# Mutating a nanobody against YhjD

Target, YhjD from Sporosarcina: MPFLPNEALPYMENYIYLPMLLTILERDRSILEKIPFKLKDPYLYLVDETMNAITVDLQKTAEYLRQHHMKVIRRSTDELFTEYLFLHNGYEDTRRYLNVRLRNRTEELLHQYLRKLERQSF

Starting nanobody, numbered sequentially along the chain: QVQLVESGGGLVQPGGSLRLSCVDSRSDIRYYILNWYRQAPGKERELVAALLKYRDADYADSVKGRFTISRDNAKNTVYLQMRDLKPEDTAVYYCNLFDPRTVESSPWGQGTQVTVSS

Structure prediction before any mutation:
Amino acid sequence: MPFLPNEALPYMENYIYLPMLLTILERDRSILEKIPFKLKDPYLYLVDETMNAITVDLQKTAEYLRQHHMKVIRRSTDELFTEYLFLHNGYEDTRRYLNVRLRNRTEELLHQYLRKLERQSF
Amino acid sequence: QVQLVESGGGLVQPGGSLRLSCVDSRSDIRYYILNWYRQAPGKERELVAALLKYRDADYADSVKGRFTISRDNAKNTVYLQMRDLKPEDTAVYYCNLFDPRTVESSPWGQGTQVTVSS
């Protein structure tokens, strides 16, 4: 085993969580767009800037995985678990994540992105 | 099969303008992050401009105010409008589509050469 360097783990976890968060935000944006708020644009702006930041980090993640010849493959999911296969230099590492934990971590990441944007706006 | 074709490059004098185009016959560009990169001889490929899905374009500091990325969804085409060109802009320019849903980038095309010299 590995052979999976400690510095790679945040990138591989970004690969797992950030697409999920982006999918959630895209759905939420379409809902917000339909609601007749009197001052709608600030809410859409916040969501759009969050999705942009996530996309930048996904581009960095994709570049890191490509440079290091690493892959992350979602193998299966059931009611309780999702299984991921991590590939690096011909070695394989299989990890199973509780689905509730994946959702909780995704929410924690959204809080982190929102705090980063708050600091950058001034 | 995704196959990007860049065009619009050429030889231009300093201060001149060019508009680069990138066409993909298969992908619906509305759903992608659209990027322009450039690579000068002996240097690494660098991001020049990105058109994010909502609201924003992002530019390398060296081209801000001179370059504009845009798209025409009806023609499924990405553009890079370059103004006030400088010798340091000389490079092969590549477009690239990034799908954040699958975390995948399009394959690189042949690129289009931009040469800025007097």

All structures and changes in binding described here are computed predictions, unconfirmed by measurement.

## Round 1: Ile33 to Leu, Lys53 to Pro

The binder takes leucine in place of Ile33 in CDR1 and proline in place of Lys53 in CDR2. Ile33 rests against target Thr55, and Lys53 forms a salt bridge with target Glu26.

The binder bearing both mutations is predicted to stick far better than the starting design and becomes the running best. Leu33 reaches target Thr55 and Gln59, and Pro53 also meets Thr55. Binder Arg101 takes over the salt bridge, while binder Tyr54 trades target Arg29 for closer contact with Asn52. Snugger packing against the helix may explain the gain, though neither mutation is tested alone.

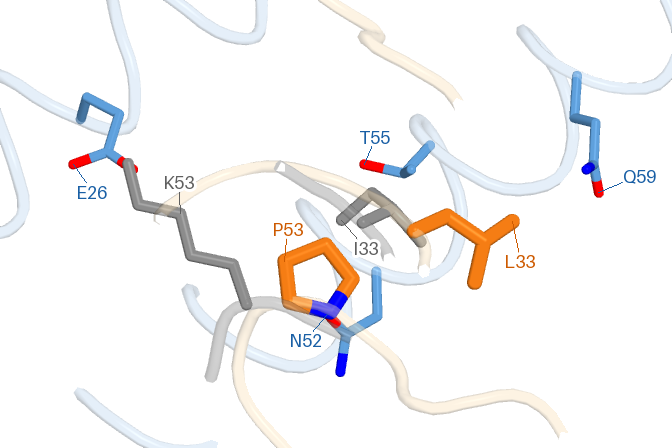
Leucine in place of Ile33 and proline in place of Lys53 (old side chains gray, new orange), with target Glu26, Asn52, Thr55 and Gln59 in blue. These views use one predicted model apiece and draw its polar contacts as dashes; the text follows the consensus of the predictions, so the two can differ.

## Round 2: Pro100 to Tyr

CDR3 receives tyrosine in place of Pro100, which touches target Leu22 and Thr55.

Carrying this mutation, the nanobody is expected to bind far more weakly than the running best. Tyr100 keeps both contacts and hydrogen-bonds to target Glu26, but binder Leu33 loses target Thr55. In this background, proline's compact, rigid ring may be worth more than an added hydrogen bond.

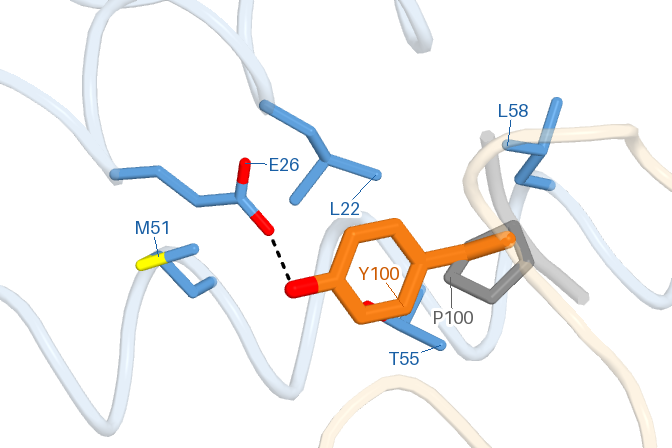
Tyrosine in place of Pro100, beside target Leu22, Glu26 and Thr55.

## Round 3: Arg55 to Gly, Pro100 to Tyr

Tyrosine in place of Pro100 now accompanies glycine in place of Arg55, a CDR2 residue that lies against target Tyr45 and pairs with target Asp48.

The modeled complex suggests that the pair greatly loosens binding versus the running best. Gly55 makes no lasting contact, and Tyr100 again bonds to target Glu26. Binder Arg101 loses its salt bridge, and binder Val103 loses target Ala62. Giving up two charge pairs probably contributes.

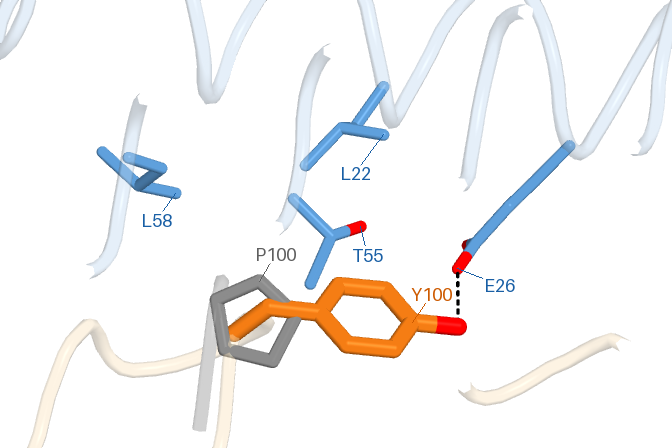
Tyrosine in place of Pro100, with target Leu22, Glu26, Thr55 and Leu58.

## Round 4: Leu52 to Gly, Val103 to Met

This round puts glycine in place of Leu52, which touches target Asn52 from CDR2, and methionine in place of Val103, which meets target Tyr15, Leu58 and Ala62 from CDR3.

The resulting binder is predicted to stick less well than the running best. Met103 adds target Thr61, but Gly52 only grazes target Asn52, and binder Pro53 and Phe98 both leave target Thr55. The lost packing seems to outweigh the gain.

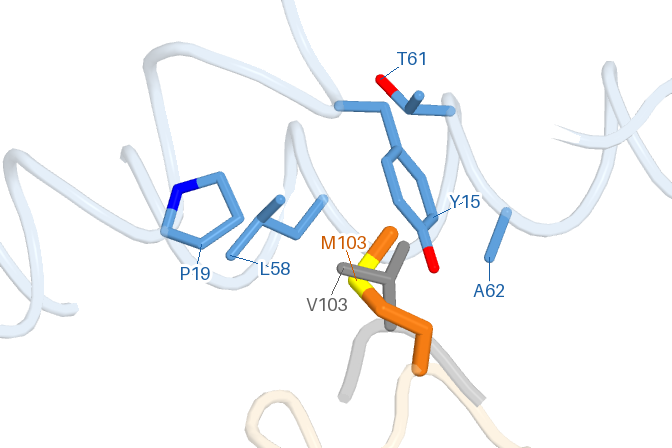
Methionine in place of Val103, near target Tyr15, Leu58, Thr61 and Ala62.

## Round 5: Leu33 to Lys, Pro100 to Phe

Lysine goes in place of Leu33, which contacts target Thr55 and Gln59, and phenylalanine in place of Pro100, which contacts target Leu22 and Thr55.

Carrying both, the nanobody is a far weaker predicted binder than the running best. All these partners remain, with Lys33 now hydrogen-bonding to target Gln59, so the contacts do not explain the drop.

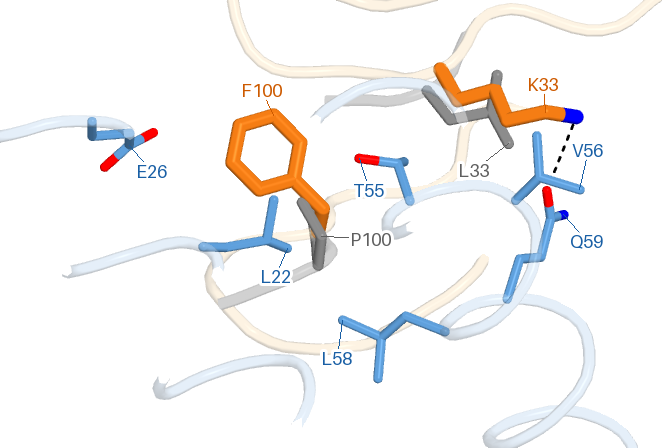
Lysine in place of Leu33 and phenylalanine in place of Pro100, with target Leu22, Thr55 and Gln59.

## Round 6: Tyr54 to Ala

CDR2 takes alanine in place of Tyr54, which lies across target Asp48, Met51 and Asn52.

The model suggests that this loosens binding relative to the running best. Ala54 keeps target Asp48 and a backbone hydrogen bond to Asn52, but the other packing disappears, and binder Arg55 loses target Tyr45 and Asp48. The ring probably both covers the helix and positions its neighbor.

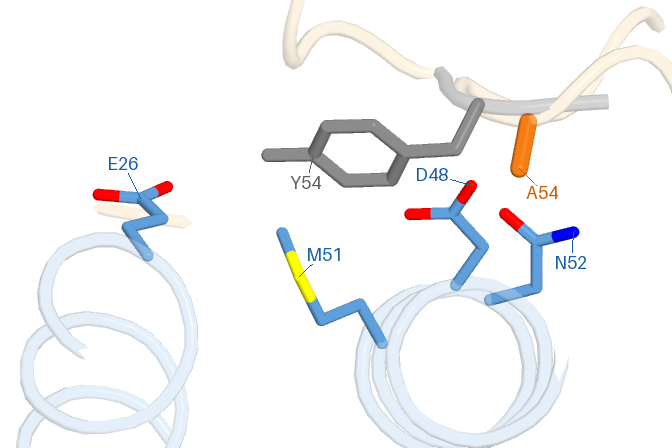
Alanine in place of Tyr54, facing target Asp48, Met51 and Asn52.

## Round 7: Val103 to Ala

The mutation is alanine in place of Val103, which sits against target Tyr15, Leu58 and Ala62.

The binder bearing it is predicted to stick about as well as the running best, which stays unchanged. Ala103 loses target Ala62 and binder Pro100 loses target Leu22, while binder Leu33 gains target Val56. A methyl group apparently suffices here.

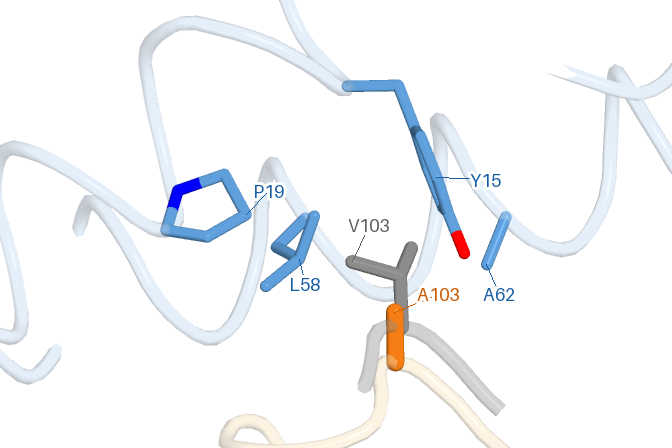
Alanine in place of Val103, beside target Tyr15, Leu58 and Ala62.

## Round 8: Pro53 to Arg, Val103 to Ala

Alanine in place of Val103 returns with arginine in place of Pro53, whose ring touches target Thr55.

With both, the nanobody is expected to bind far more weakly than the running best. Arg53 merely brushes target Asn52, binder Tyr54 picks up target Arg29, and Ala103 behaves as before. Since the alanine alone is neutral, arginine is the likely cause, perhaps through the loss of proline's fit and backbone restraint.

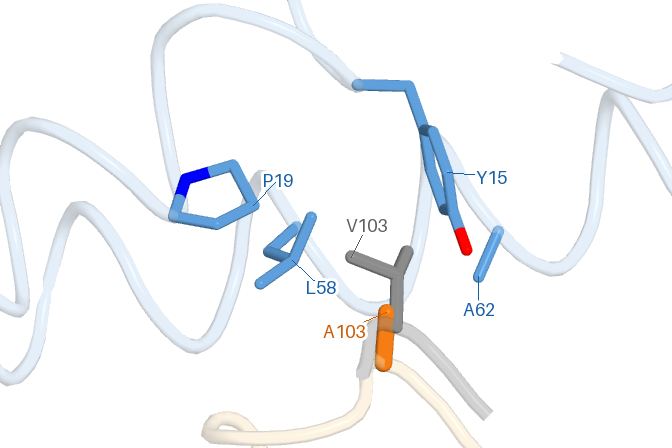
Alanine in place of Val103, with target Tyr15, Pro19, Leu58 and Ala62.

## Round 9: Pro53 to Thr, Phe98 to Thr

Threonine goes in place of both Pro53 and Phe98. Each touches target Thr55, and Phe98, in CDR3, also covers target Leu58, Gln59 and Ala62.

Modeling suggests much looser binding than with the running best. No reliable pose emerges, so the new contacts are unknown. A small polar residue plausibly cannot replace the broad aromatic surface, although either mutation could be responsible.

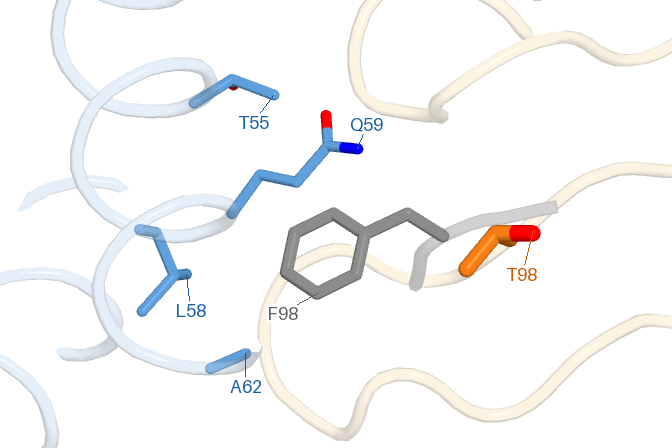
Threonine in place of Phe98, with target Thr55, Leu58, Gln59 and Ala62.

## Round 10: Asp56 to Gly

CDR2 receives glycine in place of Asp56, which has no consistent contact with the target.

This binder is predicted to stick better than the running best and replaces it. Gly56 has no steady partner either, but binder Leu33 gains target Val56, and binder Arg55 gains a backbone hydrogen bond to target Asn52. Glycine may let the loop settle, and it removes a negative charge that lies near target Glu49 in the starting model.

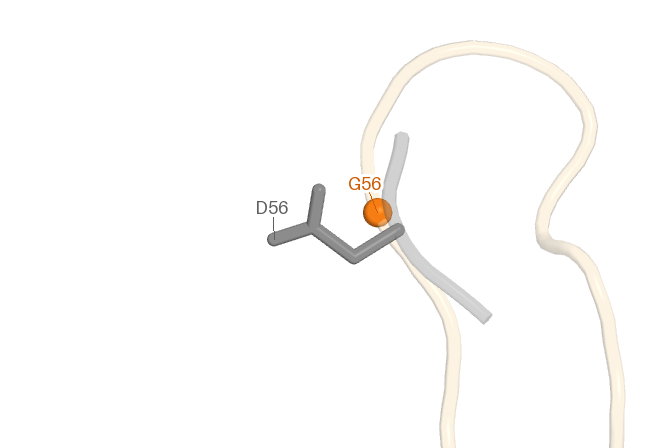
Glycine in place of Asp56, with no target residue close enough to draw.

## Round 11: Asp58 to Lys, Pro100 to Tyr

Lysine in place of Asp58, a CDR2 residue without a stable target contact, joins tyrosine in place of Pro100, which meets target Leu22 and Thr55.

Carrying these, the nanobody is a weaker predicted binder than the running best. Lys58 finds no lasting partner, while Tyr100 keeps proline's contacts and bonds to target Glu26. The contacts leave the decline unexplained.

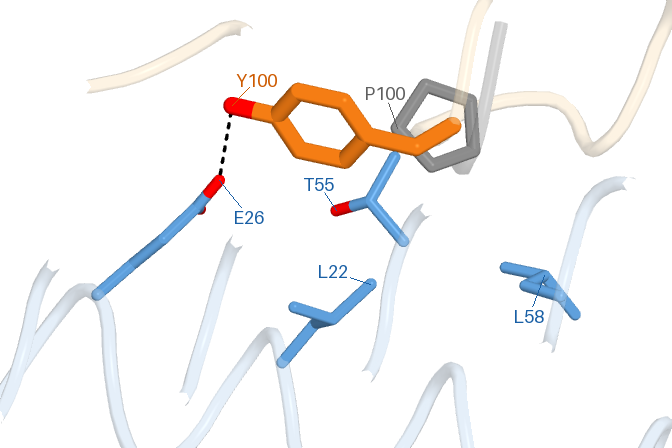
Tyrosine in place of Pro100, near target Leu22, Glu26 and Thr55.

## Round 12: Arg55 to Gly, Pro100 to Tyr

Glycine in place of Arg55 and tyrosine in place of Pro100 recur, now alongside binder Gly56. Here Arg55 touches target Tyr45 and pairs with target Asp41 and Asp48, but lies near the like-charged target Arg29.

The modeled complex suggests essentially unchanged binding, and the running best stands. Gly55 keeps only the backbone bond to target Asn52, and Tyr100 touches target Leu22 and Thr55 without bonding to Glu26. Binder Arg101 loses its salt bridge, and binder Leu33 and Phe98 leave target Thr55. These losses do not explain the tolerance, but the contrast with round 3 suggests that Gly56 changes what the binder can accommodate.

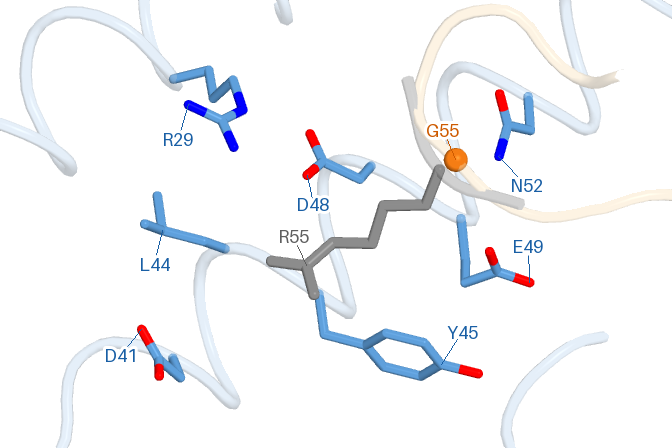
Glycine in place of Arg55, with target Arg29, Asp41, Tyr45, Asp48 and Asn52.

## Round 13: Tyr54 to Asn, Val103 to Glu

Asparagine goes in place of Tyr54, which now bonds to target Glu26 besides covering Asp48, Met51 and Asn52. Glutamate goes in place of Val103, next to target Tyr15, Leu58 and Ala62.

The binder bearing both is predicted to stick less well than the running best. Asn54 adds a hydrogen bond to target Asn52 but loses Glu26 and Met51. Glu103 bonds to target Tyr15 and trades Ala62 for Pro19. Binder Pro100 loses target Leu22, and binder Arg101 its salt bridge. The new polar bonds probably repay neither these losses nor the cost of shedding water.

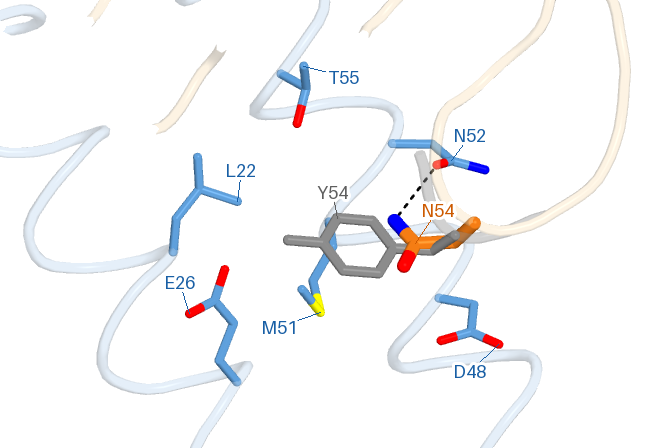
Asparagine in place of Tyr54, near target Glu26, Asp48, Met51 and Asn52.

## Round 14: Leu33 to Asp, Arg55 to Tyr

The binder takes aspartate in place of Leu33, which touches target Thr55, Val56 and Gln59, and tyrosine in place of Arg55, the partner of target Asp41 and Asp48.

Carrying both, it is expected to bind far more weakly than the running best. It docks differently, with Asp33 pairing with target Arg74 and Tyr55 against target Tyr15 and Pro19. Changing a nonpolar contact and a charged one together likely undermines the original pose.

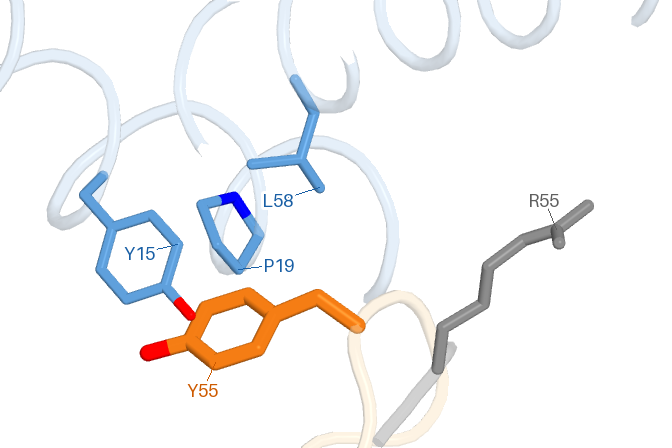
Tyrosine in place of Arg55 near target Tyr15, Pro19 and Leu58, with the old binder laid onto the new pose.

## Round 15: Val103 to Ala

Alanine in place of Val103, the neighbor of target Tyr15, Leu58 and Ala62, is now tried with binder Gly56 present.

The model suggests little change in binding, so the running best keeps valine. Contacts with target Ala62 and Leu22 again lapse, and they appear dispensable.

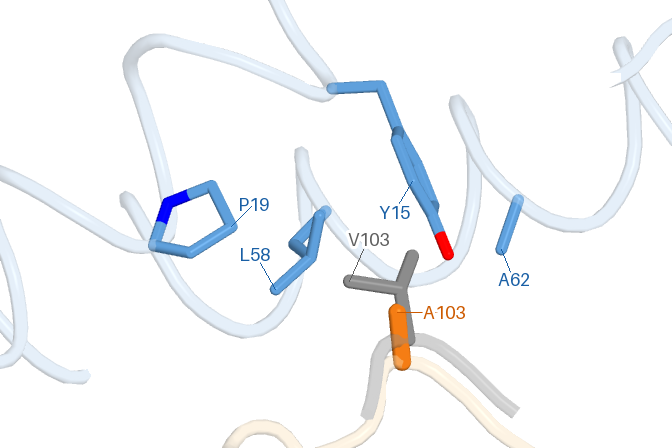
Alanine in place of Val103, facing target Tyr15, Leu58 and Ala62.

## Round 16: Leu52 to Ile, Pro53 to Ile

Isoleucine goes in place of both Leu52 and Pro53, which touch target Asn52 and Thr55 respectively.

This binder is predicted to stick far worse than the running best. Ile52 adds target Val56, but Ile53 only skims target Asn52. Binder Tyr54 meets target Arg29, giving up its bond to Glu26 and its packing against Asn52. The resemblance to round 8 suggests that proline shapes this loop, though Ile52 may share the blame.

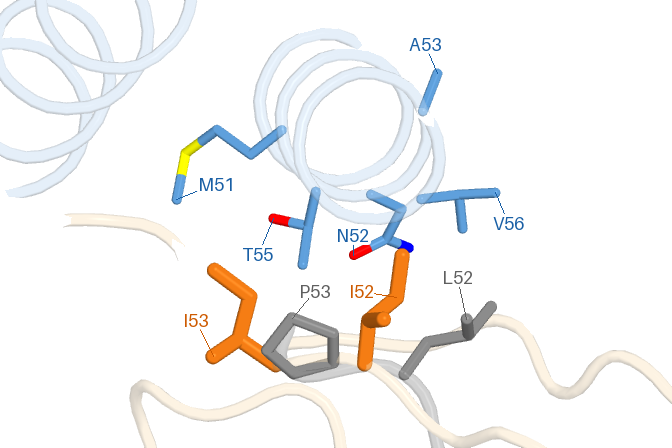
Isoleucine in place of Leu52 and Pro53, with target Asn52, Thr55 and Val56.

## The design with Leu33, Pro53 and Gly56

The overall best comes from round 10 and is predicted to bind far better than the start, with a confidently modeled interface: QVQLVESGGGLVQPGGSLRLSCVDSRSDIRYYLLNWYRQAPGKERELVAALLPYRGADYADSVKGRFTISRDNAKNTVYLQMRDLKPEDTAVYYCNLFDPRTVESSPWGQGTQVTVSS

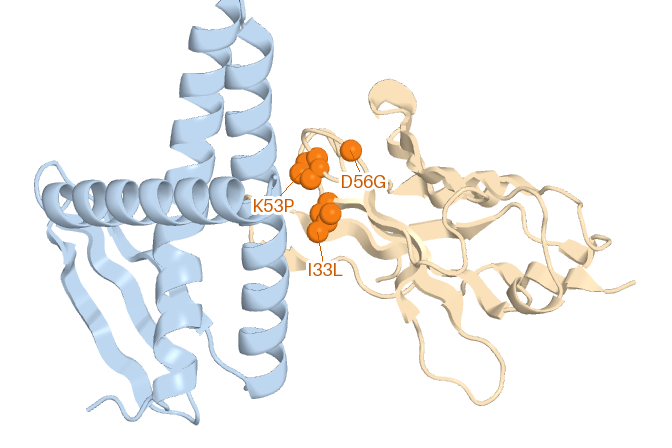
The final complex, with the target pale blue, the binder pale orange and the side chains that differ from the start as orange spheres.

The predictions favor nonpolar packing along the target helix from Asn52 to Ala62, supplied by binder Leu33, Leu52, Pro53 and Phe98. They also favor aromatic Tyr54 over target Met51, and glycine rather than aspartate at binder position 56. Binder Arg55 and Arg101 complement the target's acidic Asp41, Asp48 and Glu26, although one variant loses these salt bridges at no net predicted cost. Binder position 103 needs only a small nonpolar side chain, either valine or alanine.

The predictions argue against replacing binder Pro53 or shrinking Tyr54. Proline is the safer choice at binder position 100, where variants with aromatic residues at best break even. A charge at binder position 33 and small residues at 52 or 98 also look unfavorable, though that evidence comes only from paired mutations.